Designing a minibinder against a Treponema toxin

The starting design was an 81-residue minibinder, mostly helical, with a long aspartate-rich loop after its third helix. It had no well-defined position on its target, a toxin (or possibly one domain of it) from an unclassified Treponema. All structures and binding outcomes here came from computer prediction, and none was measured.

The target sequence was: MNEEQSIRDYLIKVKKALKNPKNVYFVPRTKNTRELVALGLSVADVMRIILRLEPRDYYAGPEKVRDGTPGAVMIFHRPYGSMILYIKLVLLIVDGVERVKILSFHEEGQHE

The starting binder sequence was: MSLRELIEKIERGEAESDEELDAMMLAMSYLNAIGYPGFDPDFLAAGDDDDDDDDDEDYEEFRSMSEEDFDEYLRRFLERR

Co-folded model of the target and the binder:
């Protein structure tokens, strides 16, 4: 109950931030961009998938942001067709504004 | 669509299509990588990342791109939609 509520609260904040694209950052990593091409997904698709995350998709976290910025890191595993997506998010809270970094978005197990 | 047009759309926070949204998000990543003034001071590599992907060469590649190079990169990416 308390853990599920914490995950639900996290997702509420993430989804609120996604309403304004200026609050969303897709980290420029070779893996992230190549994976989108391989999956045939746009960045808009990524945002729509994240908007549908539920507490049952939770895999790991929260972890503190290592540079001390207020926020939390969480990892989700989301079924997508015949695969499972690995989604790593950083929720940042700066001056009361929720912002989201998408650190990882790829097929689970691609890295090992 | 060009980086200059995208900067104006990013400042307004408005995307009229999925194509515009993709373009704006990639442009923000590029502008962040090259240190463009006036864009998000919170974009930092804050939020240490223990992901086991060590092929982060896109960030350095973006830093070496001219605006024309980025426009071409963006065009090729959007053609995959």
């Amino acid at each position: 109950m308390n853990e599920e509520q914490s995950i639900r609260d996290y997702l509420i904040k993430v989804k609120k931030a996604l309403k304004n694209p200026k609050n969303v950052y897709f980290v420029p990593r070779t893996k992230n961009t190549r994976e989108l091409v391989a999956l045939g997904l746009s960045v808009a698709d990524v945002m729509r998938i994240i908007l549908r995350l539920e507490p049952r998709d939770y895999y790991a976290g929260p972890e503190k942001v290592r540079d001390g910025t207020p926020g939390a890191v969480m990892i989700f595993h989301r079924p997508y067709g015949s695969m499972i997506l690995y989604i790593k998010l950083v929720l940042l809270i700066v001056d009361g504004v929720e912002r989201v970094k998408i650190l990882s978005f790829h097929e689970e197990g691609q890295h090992e | 669509m060009s980086l200059r047009e995208l900067i104006e759309k990013i400042e307004r926070g408005e995307a009229e299509s999925d194509e515009e949204l993709d373009a704006m998000m990639l442009a923000m990543s590029y502008l962040n990588a090259i240190g463009y003034p006036g864009f998000d001071p919170d974009f930092l590599a804050a939020g240490d990342d223990d992901d086991d992907d060590d092929d982060d060469e896109d960030y350095e590649e973006f830093r070496s791109m001219s605006e024309e190079d980025f426009d071409e990169y963006l065009r090729r990416f959007l053609e995959r939609r």

Each mutant was built on, and compared with, the best design so far, called the reference. Residues belong to the binder unless marked as the target's.

The first mutant, D50E+D52E, lengthened two acidic loop side chains that had no reliable contacts. The pair was predicted to be tolerated but brought no gain, and the starting design remained the reference. E50 formed a salt bridge with target R66, while E52 only grazed target Y86. Pairing opposite charges was apparently not enough to improve the design.

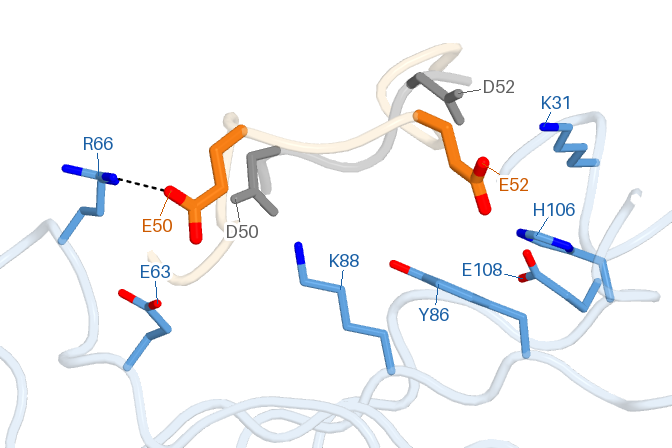
D50E+D52E near target R66, Y86 and K88, with old side chains in gray, new ones in orange and target residues in blue. The close-ups each come from a single predicted structure, whose polar contacts are dashed; the text follows the consensus of the predictions, so the two can differ.

D56E made the same extension farther along the loop, where D56 had no established partner. The mutant ranked about level with the reference and was set aside. Its placement on the target stayed uncertain.

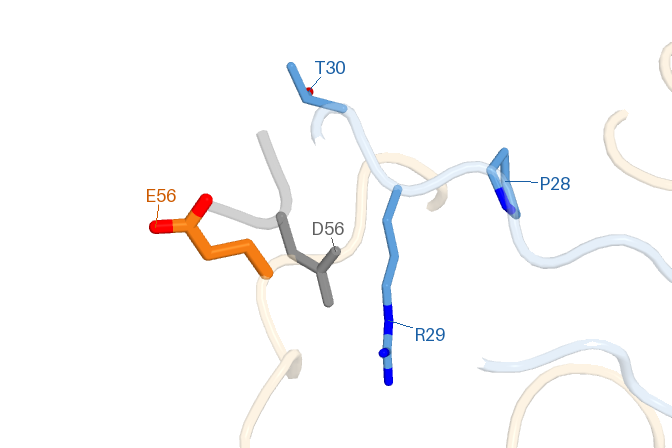
D56E with target P28, R29 and T30.

D50M+R80M replaced two charged residues, one in the loop and one in helix 5, with flexible nonpolar ones. Neither original had a defined contact. Predicted binding was essentially unchanged, and the pair was dropped. M50 lay against target V65 and V73, suitable partners for a hydrophobic chain, whereas M80 just brushed target V37.

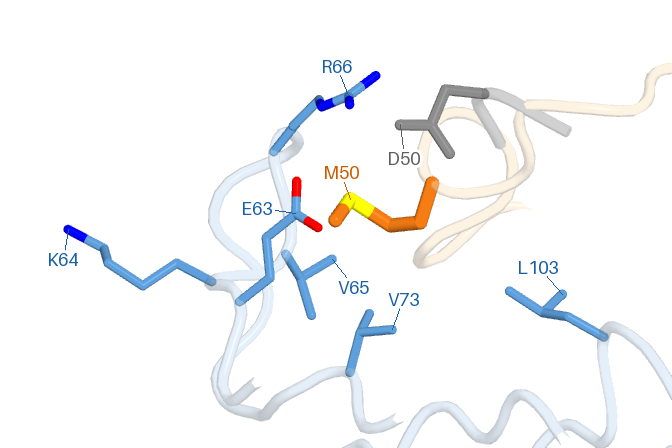
D50M with target V65, R66 and V73, the old binder overlaid on the new pose.

D50E was next tried alone, with D50 still lacking a dependable partner. It ranked neither better nor worse and was not kept. The model could not place this binder with confidence.

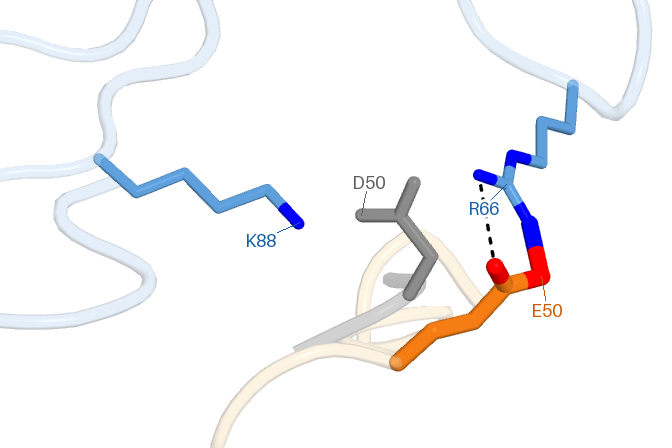
D50E with target R66 and K88.

R80L exchanged the helix 5 arginine, which had no known contact, for a helix-favoring leucine. The change was predicted to be neutral and was left behind. No clear binding mode emerged.

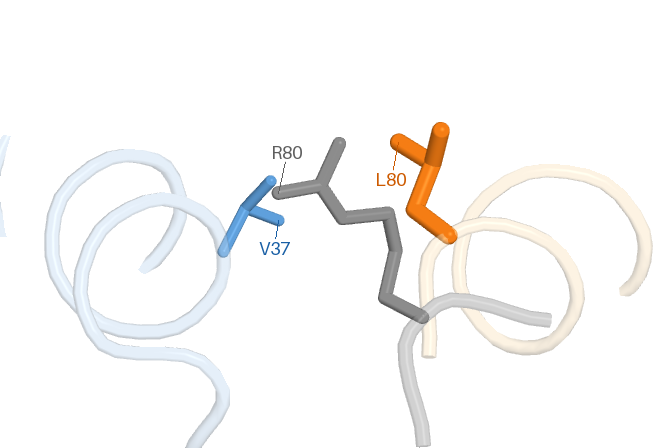
R80L with target V37.

M28W+D50W put large aromatic rings in helix 2 and the loop, at positions without settled contacts. The ranking hardly moved, so the reference stood. The added hydrophobic bulk did not give the binder a definite seat.

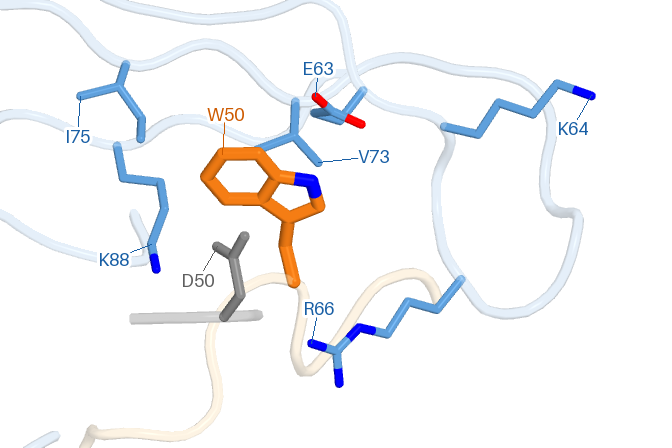
D50W with target R66, V73, I75 and K88, the old binder overlaid on the new pose.

A45Y enlarged a helix 3 alanine that had no assigned partner. Tyrosine was predicted to be tolerated, without benefit, and was not retained. The arrangement of the complex remained unresolved.

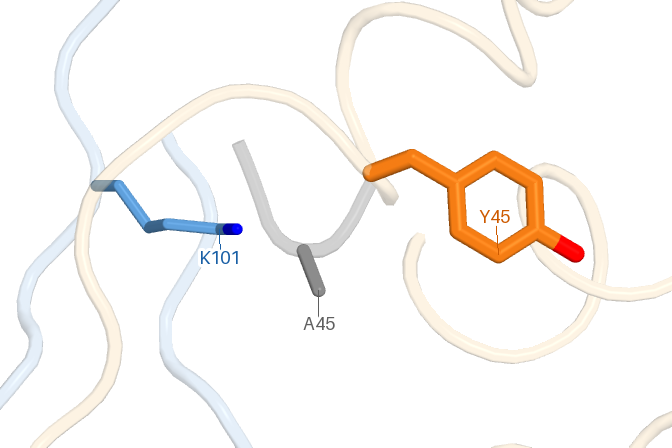
A45Y with target K101.

R81S shortened the C-terminal residue, also without a reliable contact, and removed its positive charge. This made no real difference to predicted binding and was discarded. The binder's orientation was still in doubt.

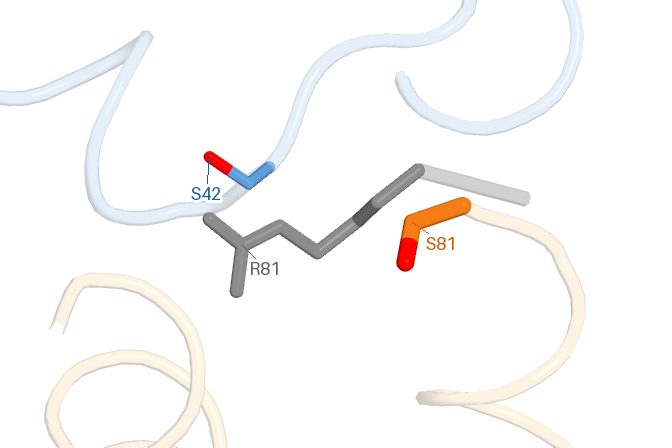
R81S with target S42.

M28Q gave the helix 2 methionine, which had no defined partner, a polar replacement of similar length. It was predicted to be advantageous, and the mutant became the reference. Q28 hydrogen-bonded to the backbone of target P21 and V24. A glutamine amide can donate hydrogen bonds to exposed carbonyls, which methionine cannot do and tryptophan can do only in a more restricted way. This probably helped fix helix 2 in place.

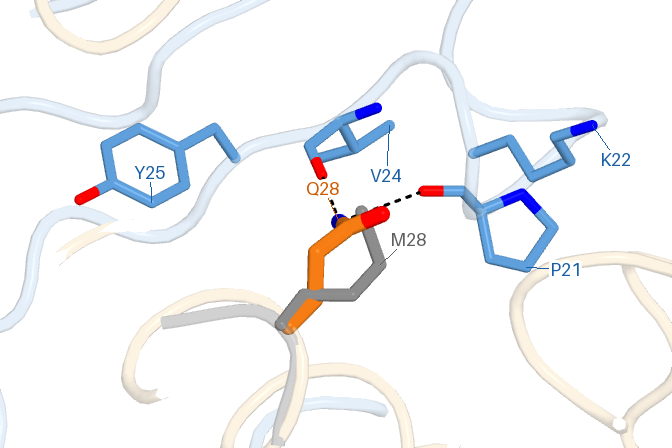
M28Q with target P21, K22, V24 and Y25.

D48A removed a charge from the acidic loop, where D48 made only glancing contact with target R66. This mutant ranked better and took over as the reference. A48 itself only skimmed target D67 and K101. Elsewhere, N32 gained a hydrogen bond to target Y25 and the D49 backbone gained one to target R66, although the F43 backbone lost its bond to target K101 and D42 came near the like-charged target D95. The benefit was probably indirect: shedding a little-used charge may have let the loop settle near the acidic target D67.

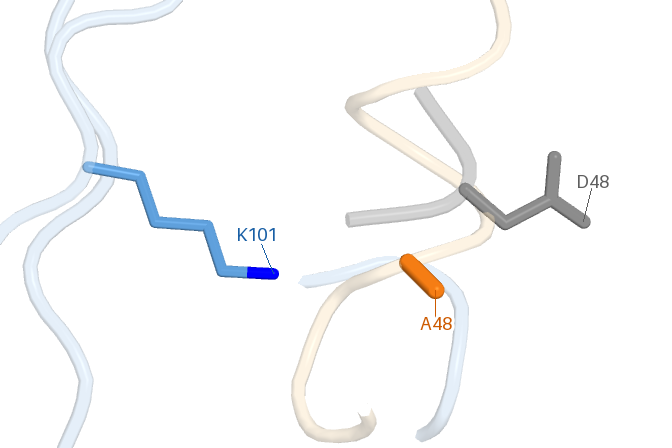
D48A with target K101.

D50E was then tested in this background, where D50 rested against target R66, formed a salt bridge with it and hydrogen-bonded to its backbone. The change was predicted to be tolerated, with no advantage, and was not adopted. E50 preserved those interactions and also reached target V90, so either acid seemed able to do the same job.

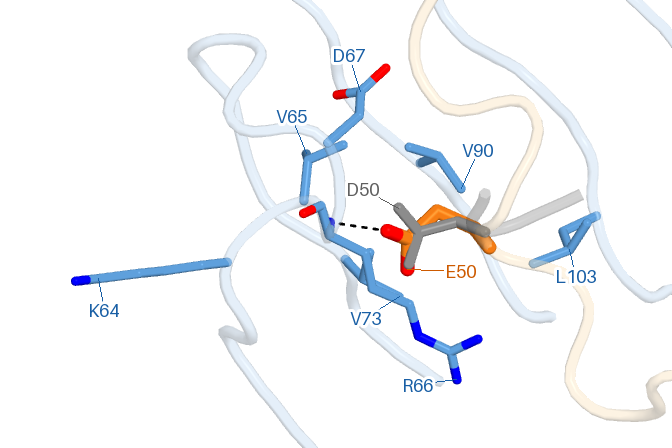
D50E with target V65, R66 and V90.

L21Q placed an amide in helix 2, where leucine nestled against target P21, A44 and M47. It was predicted to diminish binding, and leucine stayed. Q21 touched only target A44, while Q28 and N32 lost interactions with target Y25. New backbone hydrogen bonds from F43 and D50 did not compensate. A polar group likely suited this nonpolar patch poorly, loosening the helix.

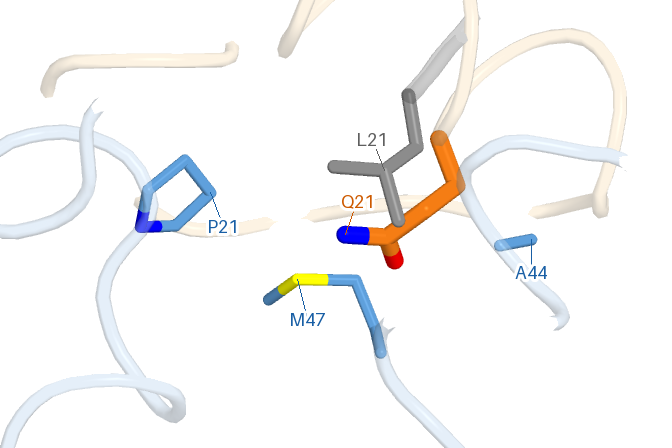
L21Q with target P21, A44 and M47.

S29I+D56E altered both helix 2 and the loop. S29 had touched target P28 and hydrogen-bonded to the backbone of target F26, while D56 had no lasting contact. The pair was predicted to boost binding, and both changes entered the reference. I29 gave up the hydrogen bond but packed against the rings of target Y25 and P28, a natural setting for a hydrophobic side chain. The E56 backbone hydrogen-bonded to target T30. I10 and M25 also gained contact with target K22 and P21, respectively, and F43 regained its bond to target K101, though D22 and M25 lost some packing. D56E alone had been neutral, but in a binder without a settled position, so the credit could not be divided.

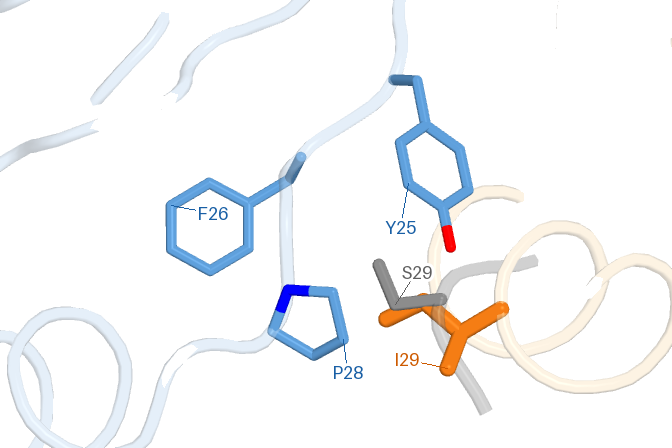
S29I with target Y25, F26 and P28.

L44T+D55N changed a helix 3 residue and a loop residue. L44 had leaned on target Y25, with its backbone bonded to target K101. D55 had formed a salt bridge with target R29, touched target K31 and bonded to the backbone of target T30 and K31. The mutant ranked far worse and was rejected. T44 kept the same partners, but the uncharged N55 merely rested on target R29, and D50 lost its bond to the backbone of target R66. The missing salt bridge, the smaller and more polar threonine, or both could have been responsible.

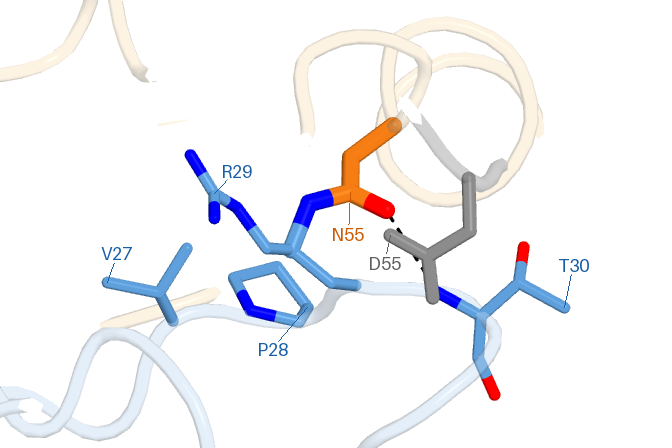
D55N with target P28, R29 and T30, the old binder overlaid on the new pose.

D54Y introduced an aromatic ring where the loop aspartate scarcely met target R29. It was predicted to be severely damaging, and D54 was kept. Y54 had equally little contact with that arginine, so local contacts did not explain the result. Farther away, D40 lost a salt bridge with target R99 and F43 lost contact with target N23. The change may have reshaped the loop and shifted the binder.

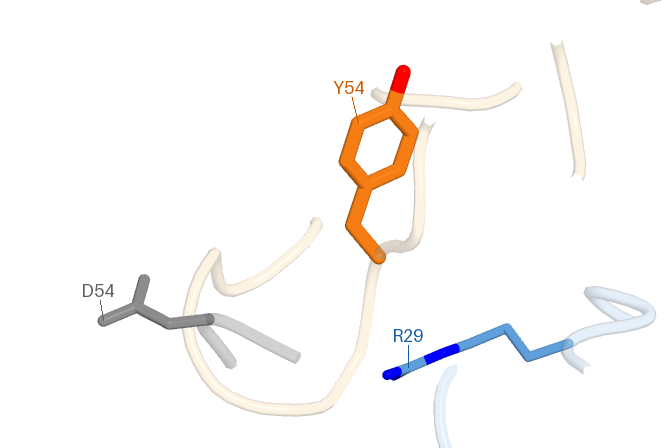
D54Y with target R29, the old binder overlaid on the new pose.

D50E was tried on the reference containing I29 and E56. Here D50 touched target V65, R66 and V73, had a salt bridge with target R66 and a hydrogen bond to its backbone, and bonded through its own backbone to target K88. The change was predicted to be advantageous and was carried forward. E50 kept the packing on target V65 and R66 and the bond to the latter's backbone but lost the rest, and D55 lost its contacts with target T30 and K31. The contacts offered no explanation for the gain. Since the same change had been neutral before, its value apparently depended on the surrounding sequence.

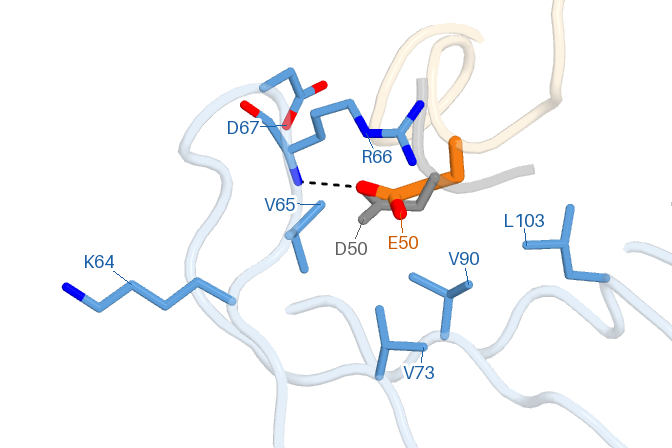
D50E with target V65, R66 and V73.

L44I swapped leucine for its isomer at the position that packed on target Y25 and bonded through its backbone to target K101. Predicted binding fell sharply, and leucine was retained. I44 had the same partners, while A46 gained contact with target T69 and D58 lost packing on target T30, modest shifts for so large an effect. Isoleucine, like threonine, branches at the beta carbon, which may have strained this short helix or altered the fit against target Y25. The result suggested that L44T could have contributed to the earlier double mutant's decline.

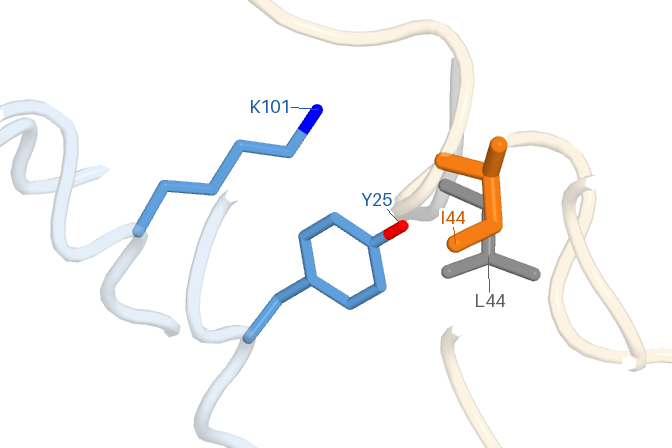
L44I with target Y25 and K101.

N32Y enlarged a helix 2 residue that both touched and hydrogen-bonded to target Y25. The mutant ranked worse, leaving the reference unchanged. Y32 still lay against target Y25 but bonded to target R99 instead. Q28 lost its packing on target Y25 and D40 lost its salt bridge with target R99, despite new contacts from E50 and Y59. The larger ring probably crowded a site that asparagine already fitted.

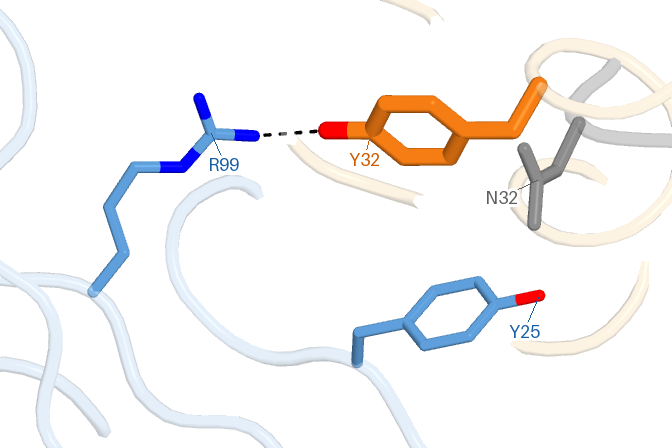
N32Y with target Y25 and R99.

The best design overall carried M28Q+S29I+D48A+D50E+D56E. It ranked far better than the start, and its interface was predicted with confidence.

Its sequence was: MSLRELIEKIERGEAESDEELDAMMLAQIYLNAIGYPGFDPDFLAAGADEDDDDDEEDYEEFRSMSEEDFDEYLRRFLERR

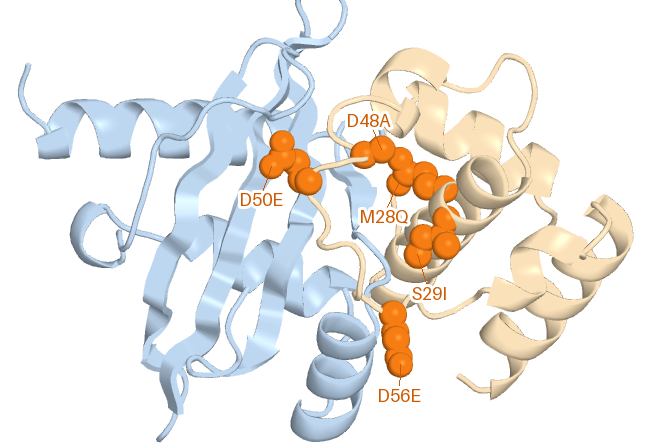
The whole final complex, with the target in pale blue, the binder in pale orange and side chains that differ from the start as orange spheres.

For this target, the predictions favored a binder whose second and third helices gathered around target Y25. Helix 2 did best with hydrophobic leucine at 21, against target P21, A44 and M47, a glutamine at 28 bonding to the backbone of target V24, and a compact asparagine at 32 bonding to target Y25. Isoleucine at 29 covered target Y25 and P28, though it was tested only alongside D56E. In helix 3, leucine was preferred at 44, and the aromatic F43, never varied, lay across target residues 23 to 25, L92 and 99 to 101.

Around this center, the modelled interface used acids to meet the target's arginines: D18 with target R48, D40 with target R99, and D51 and D55 with target R29. The loop was also held by backbone hydrogen bonds near target T30, R66 and D67, and it fared best with a small, uncharged residue at 48 and, in the final background, glutamate at 50. The predictions argued against a polar residue at 21, beta-branching at 44 and bulky aromatics at 32 or 54, and gave reason for caution about neutralizing D55.